Designing a minibinder against a DUF3015 protein

A tyrosine set in a glycine-rich loop is the most distinctive residue of this site, which lies on a DUF3015 domain-containing protein from Gammaproteobacteria. The site also takes in several helices and the end of the chain.

Target sequence: MTTGTNGCSANGTLTYGGQSLIGAVMGEFSQDVAMGEGEALNAVAVSLGVAQEDRAHFAKTLHNNFDALFPSAEVTAQEVHESVVAVMKSDARLQQYVS

Starting binder, 92 residues: DNKNKKLAARLRVYLERKKTGNEVIYLIEVYKIKSRPGMYEVKIYVFDPDLDKWFLLFQNEVERKSAEEALREAAEFLKEHFKDDFRLIKEQ

This is the structural model for those sequences.
Amino acid sequence: MTTGTNGCSANGTLTYGGQSLIGAVMGEFSQDVAMGEGEALNAVAVSLGVAQEDRAHFAKTLHNNFDALFPSAEVTAQEVHESVVAVMKSDARLQQYVS
Amino acid sequence: DNKNKKLAARLRVYLERKKTGNEVIYLIEVYKIKSRPGMYEVKIYVFDPDLDKWFLLFQNEVERKSAEEALREAAEFLKEHFKDDFRLIKEQ
Repeated sequence: MTTGTNGCSANGTLTYGGQSLIGAVMGEFSQDVAMGEGEALNAVAVSLGVAQEDRAHFAKTLHNNFDALFPSAEVTAQEVHESVVAVMKSDARLQQYVS
Repeated sequence: DNKNKKLAARLRVYLERKKTGNEVIYLIEVYKIKSRPGMYEVKIYVFDPDLDKWFLLFQNEVERKSAEEALREAAEFLKEHFKDDFRLIKEQ
């Protein structure tokens, strides 16, 4: 445990505070968002508590906002997560699933 | 590789989204890395009810005193990450 360390630790271990749960699936998630469908995309929707009836809309909404979510090859999982939340907050159906 | 890792701890975490009542289920698995004493692999899965399968969301390797310490940290990470939007139903 690296108490008091945020983001990527200098010790190269699991870090908390600001760390995104989607860290292991960033490549698959970006590909799925680009395609507008996929298992990683659906799993992220599930993890955010998006109900079954809104998962197709979630996928389409993120797809239509690909450039905002993935502005460069250097985007971090935390930045992507924050952008997903921002996109959801701007959508009438998805805002119920974010604070 | 698989022969170098041994499952040493696991925990299921059941959460409910406060606003909508949706249940989200996570599985945390901690593997001891046999070739590197003190090293553990932590995996966090979410259960995807659409596909009836566990999907890997988070994976990392950590140096800790025990698998239980690594598991406790991961569970605390999950609970703190979601405490504003979800309530804990149970852990097992």

All structures and binding outcomes here came from computer prediction, and none was measured in an experiment.

At the start, the binder's first helix lay against the target's tyrosine, Y16, and nearby L21, while its strands reached target A43, S47 and Y97. Each trial swapped binder residues in the best design so far and was compared with it.

Trial 1 combined N22V and F58L, and was predicted to weaken binding. On strand 2, the asparagine had rested against target A51, whereas valine only grazed G49. On strand 4, leucine kept target L21 but traded L14 and Q19 for Y16 and A24. Either swap could have been responsible, and neither was kept.

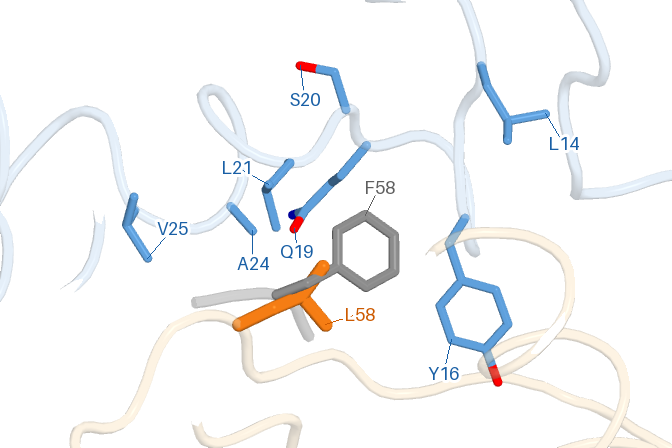
F58L near target Y16, L21 and A24, with the old side chain gray, the new one orange and target residues blue. These views use one predicted model apiece and draw its polar contacts as dashes; the text follows the consensus of the predictions, so the two can differ.

Trial 2, R17W with F82I, was far inferior by the score. The arginine on strand 1 had hydrogen-bonded to the backbone of target L48, Q96 and Y97, and the helix phenylalanine had touched target L21. The variant could not be placed reliably on the target, so its contacts offered no explanation.

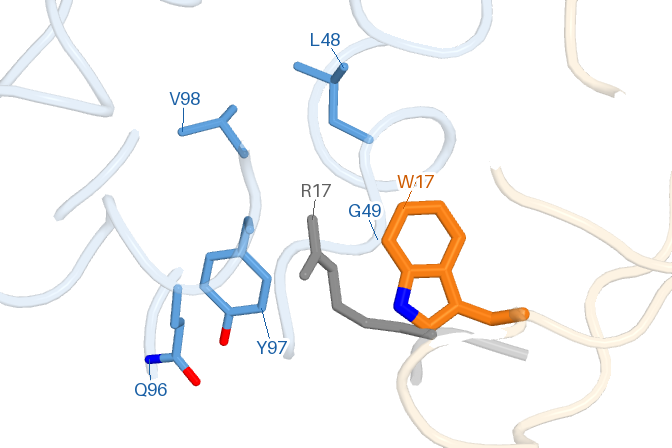
R17W with target L48, Q96 and Y97.

In trial 3, L56F and N60D made the modelled interaction much weaker. Both strand 4 residues gained contacts: phenylalanine settled against target V25, and aspartate hydrogen-bonded to the backbone of target L14 and T15. Farther away, the binder's P49, D50 and L51 each lost an interaction. Local gains evidently did not guarantee a better interface.

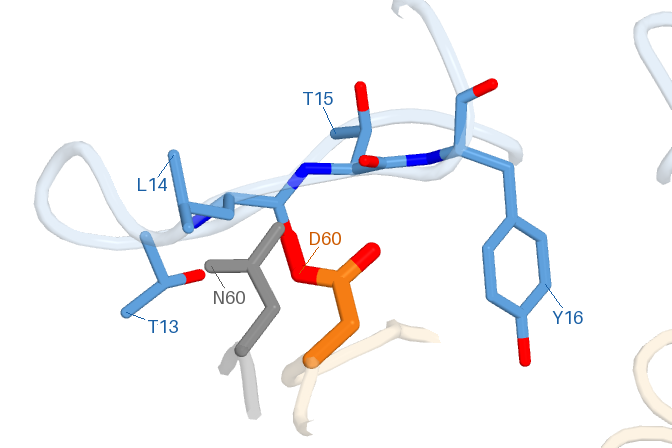
N60D beside target L14 and T15.

Trial 4 paired R17S with H81F and was expected to enhance affinity greatly. Serine gave up the arginine's hydrogen bonds and made no lasting contact. On the helix, histidine had touched only target L21, while phenylalanine also reached L14 and the target's own H81. A more hydrophobic ring plausibly suited those leucines, although the swaps were not tested separately. Binder N22 and N60 also gained hydrogen bonds to the target backbone. Both swaps were carried forward.

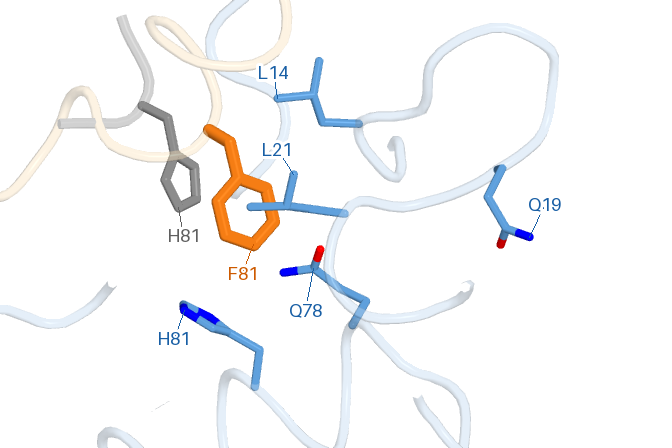
H81F among target L14, L21 and H81.

With S17H alone, trial 5 was predicted to bind more tightly. Where serine had been idle, histidine lay against target Y97 and hydrogen-bonded to its backbone. A small ring with polar nitrogens can do both jobs, which probably explained the gain. This became the best design so far.

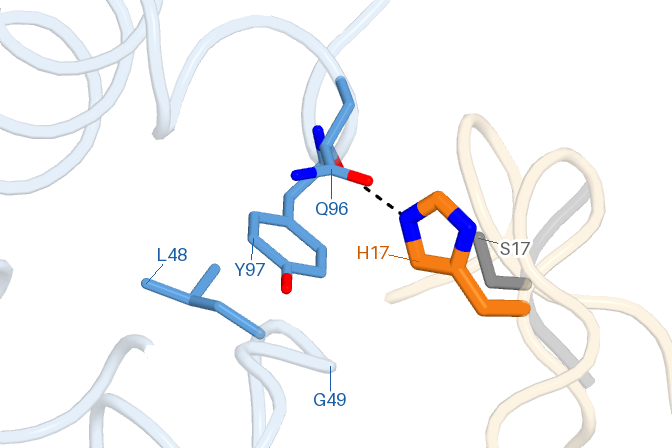
S17H next to target Y97.

Trial 6 introduced N60T and F77Y, leaving predicted binding about the same. Threonine kept the asparagine's hydrogen bond to the backbone of target G17 but only touched Y16. On the helix, tyrosine preserved the phenylalanine's contacts with target L14, T15, Y16 and L21, adding backbone hydrogen bonds to both leucines. The pair was not retained.

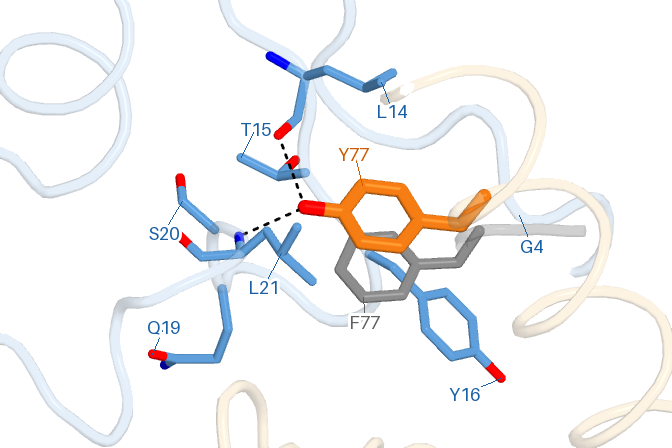
F77Y with target L14, T15, Y16 and L21.

For F77Y with E80N in trial 7, the modelled interaction was again little changed. Tyrosine made the same hydrogen bonds, and asparagine touched target T13 where the helix glutamate had had no stable partner. Contacts lost elsewhere, including binder F55 with target E28, may have offset these gains. Neither swap was kept.

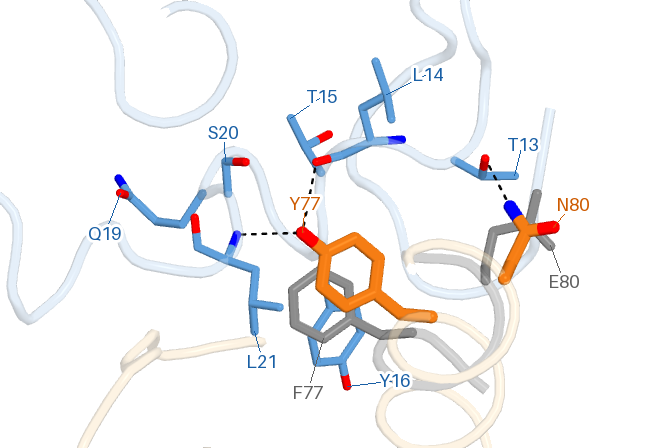
F77Y and E80N near target T13, L14 and L21.

Trial 8, F58L plus N60T, was roughly equal by the score. Leucine lost target S20 but held Y16, Q19 and L21, with a new backbone-to-backbone hydrogen bond to L21. Threonine behaved as before. In this setting position 58 apparently did not need a ring, but the pair was not adopted.

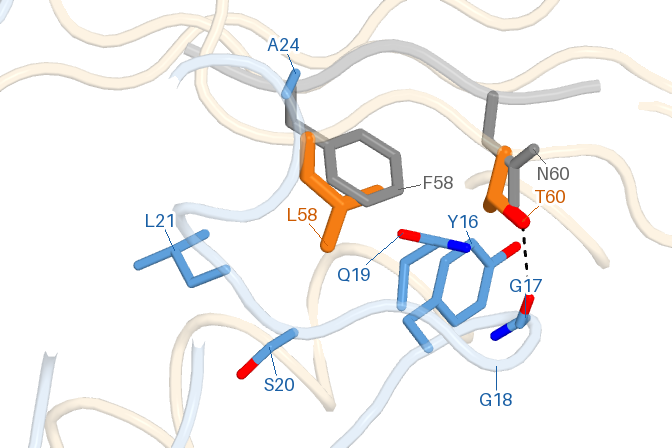
F58L and N60T along target Y16, G17, Q19 and L21.

N22H and F86D, in trial 9, were expected to reduce affinity sharply. Histidine touched target G49 without the asparagine's hydrogen bond to its backbone. On strand 5, aspartate abandoned the phenylalanine's contacts with target L48 and G49, and the whole binder sat differently. A charge is a poor partner for leucine, though the lost hydrogen bond may also have mattered.

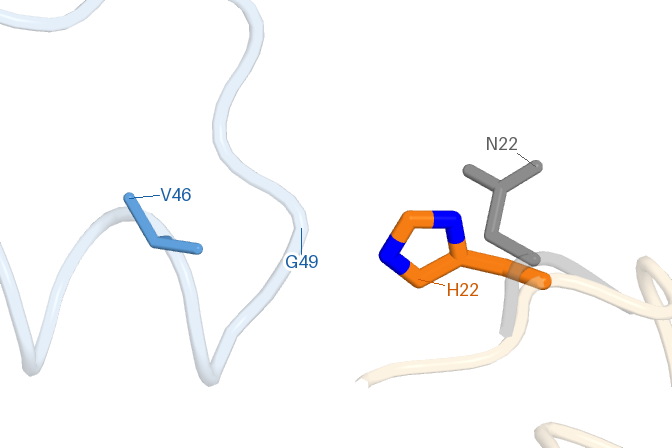
N22H near target V46 and G49, with the old binder laid onto the new pose.

Trial 10 made two helix swaps, E73L and E80L, and the modelled interaction got weaker. Leucine 73 kept the glutamate's contact with target Y16 and added N6, while position 80 stayed out of contact. Binder N60 lost its hydrogen bond to the Y16 backbone. Perhaps the leucines found too little nonpolar surface to cover.

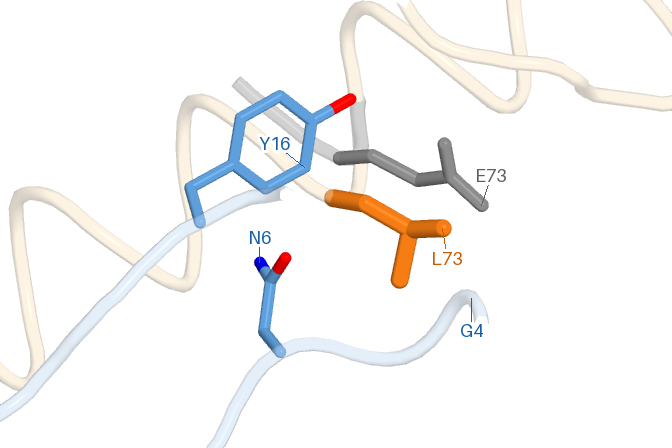
E73L beside target N6 and Y16.

The single swap of trial 11, V46S, was predicted to weaken binding substantially. This binder valine on strand 3 had sat against target A43, whereas serine merely brushed A43 and S47. Alanine offers a small nonpolar surface, which valine's methyl groups presumably covered much better than a short polar side chain could.

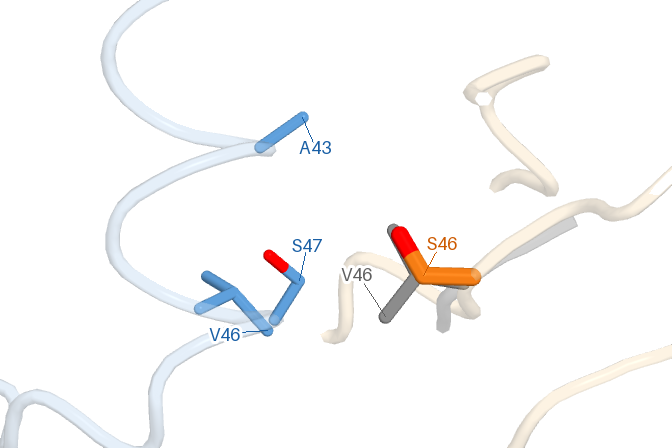
Binder swap V46S facing target A43, V46 and S47.

Trial 12, A74I with D85V, was inferior by the score. Helix position 74 touched target Y16 as either alanine or isoleucine. The loop aspartate had contacted target V98 and hydrogen-bonded to both the side chain and backbone of S99, while valine only skimmed Y97 and V98. Either those lost bonds or the added bulk at 74 might have contributed.

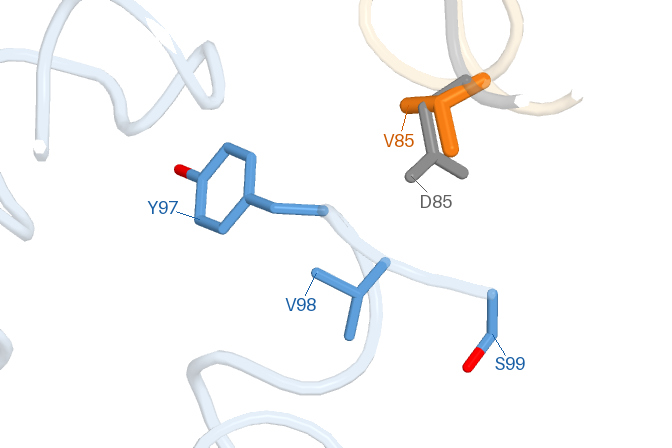
D85V near target Y97, V98 and S99.

Trial 13 tested F77Y by itself, with essentially no change in expected affinity. The ring kept its partners, and the backbone hydrogen bonds to target L14 and L21 returned. A hydroxyl must give up water to make such bonds, which may be why they brought no net gain. Phenylalanine stayed.

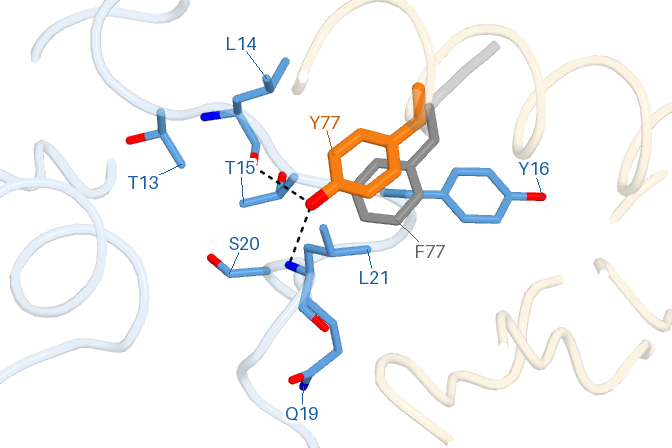
F77Y against target L14, Y16 and L21.

Two loop swaps, S35D and D85N, left trial 14 predicted to bind about as tightly. Position 35 had no lasting target contact before or after. Asparagine 85 lost the aspartate's hydrogen bonds to target S99, suggesting that they were dispensable and did not alone explain trial 12. The best design so far was unchanged.

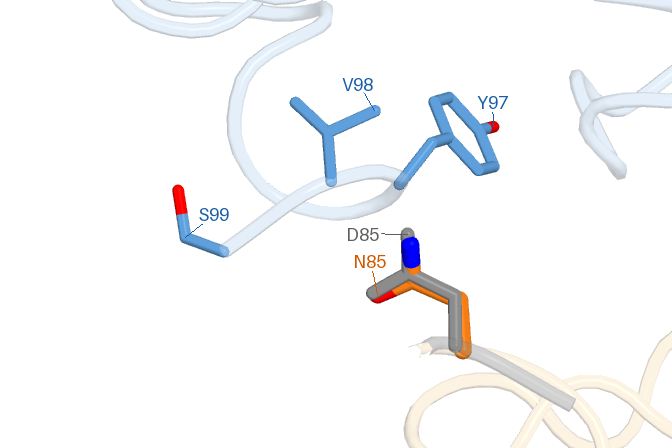
D85N with target Y97, V98 and S99.

Trial 15, V24N, was expected to reduce affinity. The strand 2 valine had leaned on target V46, and asparagine instead hydrogen-bonded to the backbone of target V46 and S47. Binder N22 lost its bond to target G49, and binder P49 lost contact with target V46. Nonpolar packing seemed worth more here than the new polar bonds.

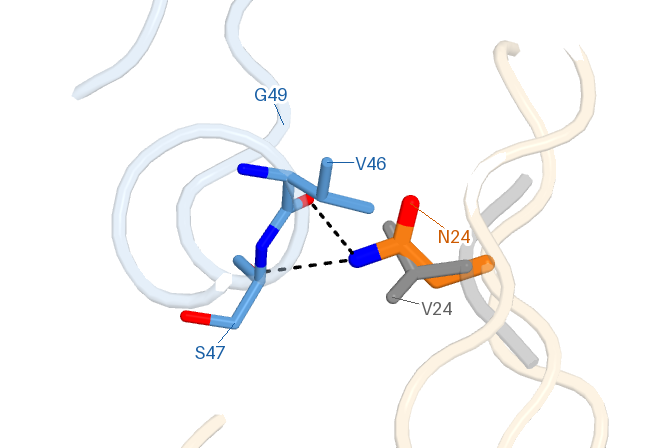
V24N beside target V46, S47 and G49.

With R64H in trial 16, the modelled interaction held about steady. The loop arginine had scarcely reached target Y16, and histidine formed a hydrogen bond to it, while binder L57 lost contact with target L21. The two changes may have cancelled, and the swap was not kept.

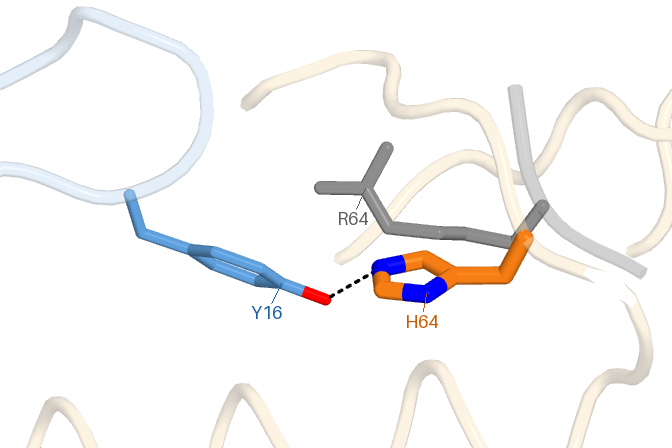
R64H near target Y16.

The best design overall came from trial 5. It differed from the start by R17H and H81F, was far superior by the score, and had a confidently predicted interface.

Final sequence: DNKNKKLAARLRVYLEHKKTGNEVIYLIEVYKIKSRPGMYEVKIYVFDPDLDKWFLLFQNEVERKSAEEALREAAEFLKEFFKDDFRLIKEQ

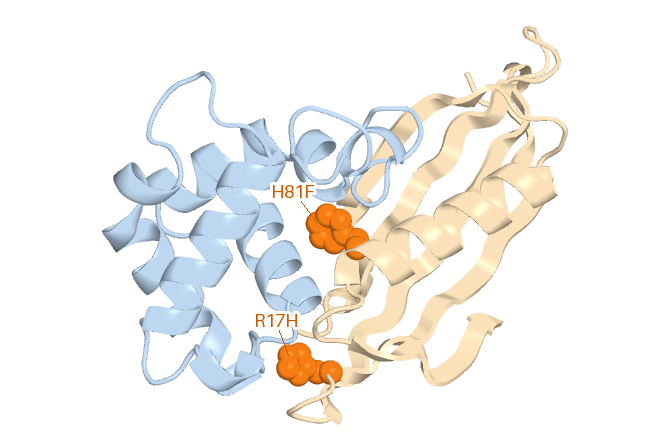
The final complex, with the target pale blue, the binder pale orange and the side chains that differ from the start as orange spheres.

For this target, the predictions favored nonpolar side chains over the central helix, with binder V46 on target A43 and binder V24 on target V46. Each was tested alone, and small polar replacements were predicted to weaken binding. At binder position 17, histidine against target Y97 was preferred to serine. Around target L14, Y16 and L21, the favored design used phenylalanines at binder positions 58, 77 and 81. Tyrosine served equally at 77, leucine was tolerated at 58 alongside T60, and the support for F81 came from a paired swap.

Also on paired evidence, the predictions favored keeping binder N22 for the backbone of target G49, F86 for target L48, and F82 for target L21. Salt bridges from binder D50 and K53 to target R55 and E39 completed the interface, though neither residue was varied. Above all, the predictions argued against trading nonpolar packing for polar groups, and against assuming that an extra hydrogen bond would improve a design.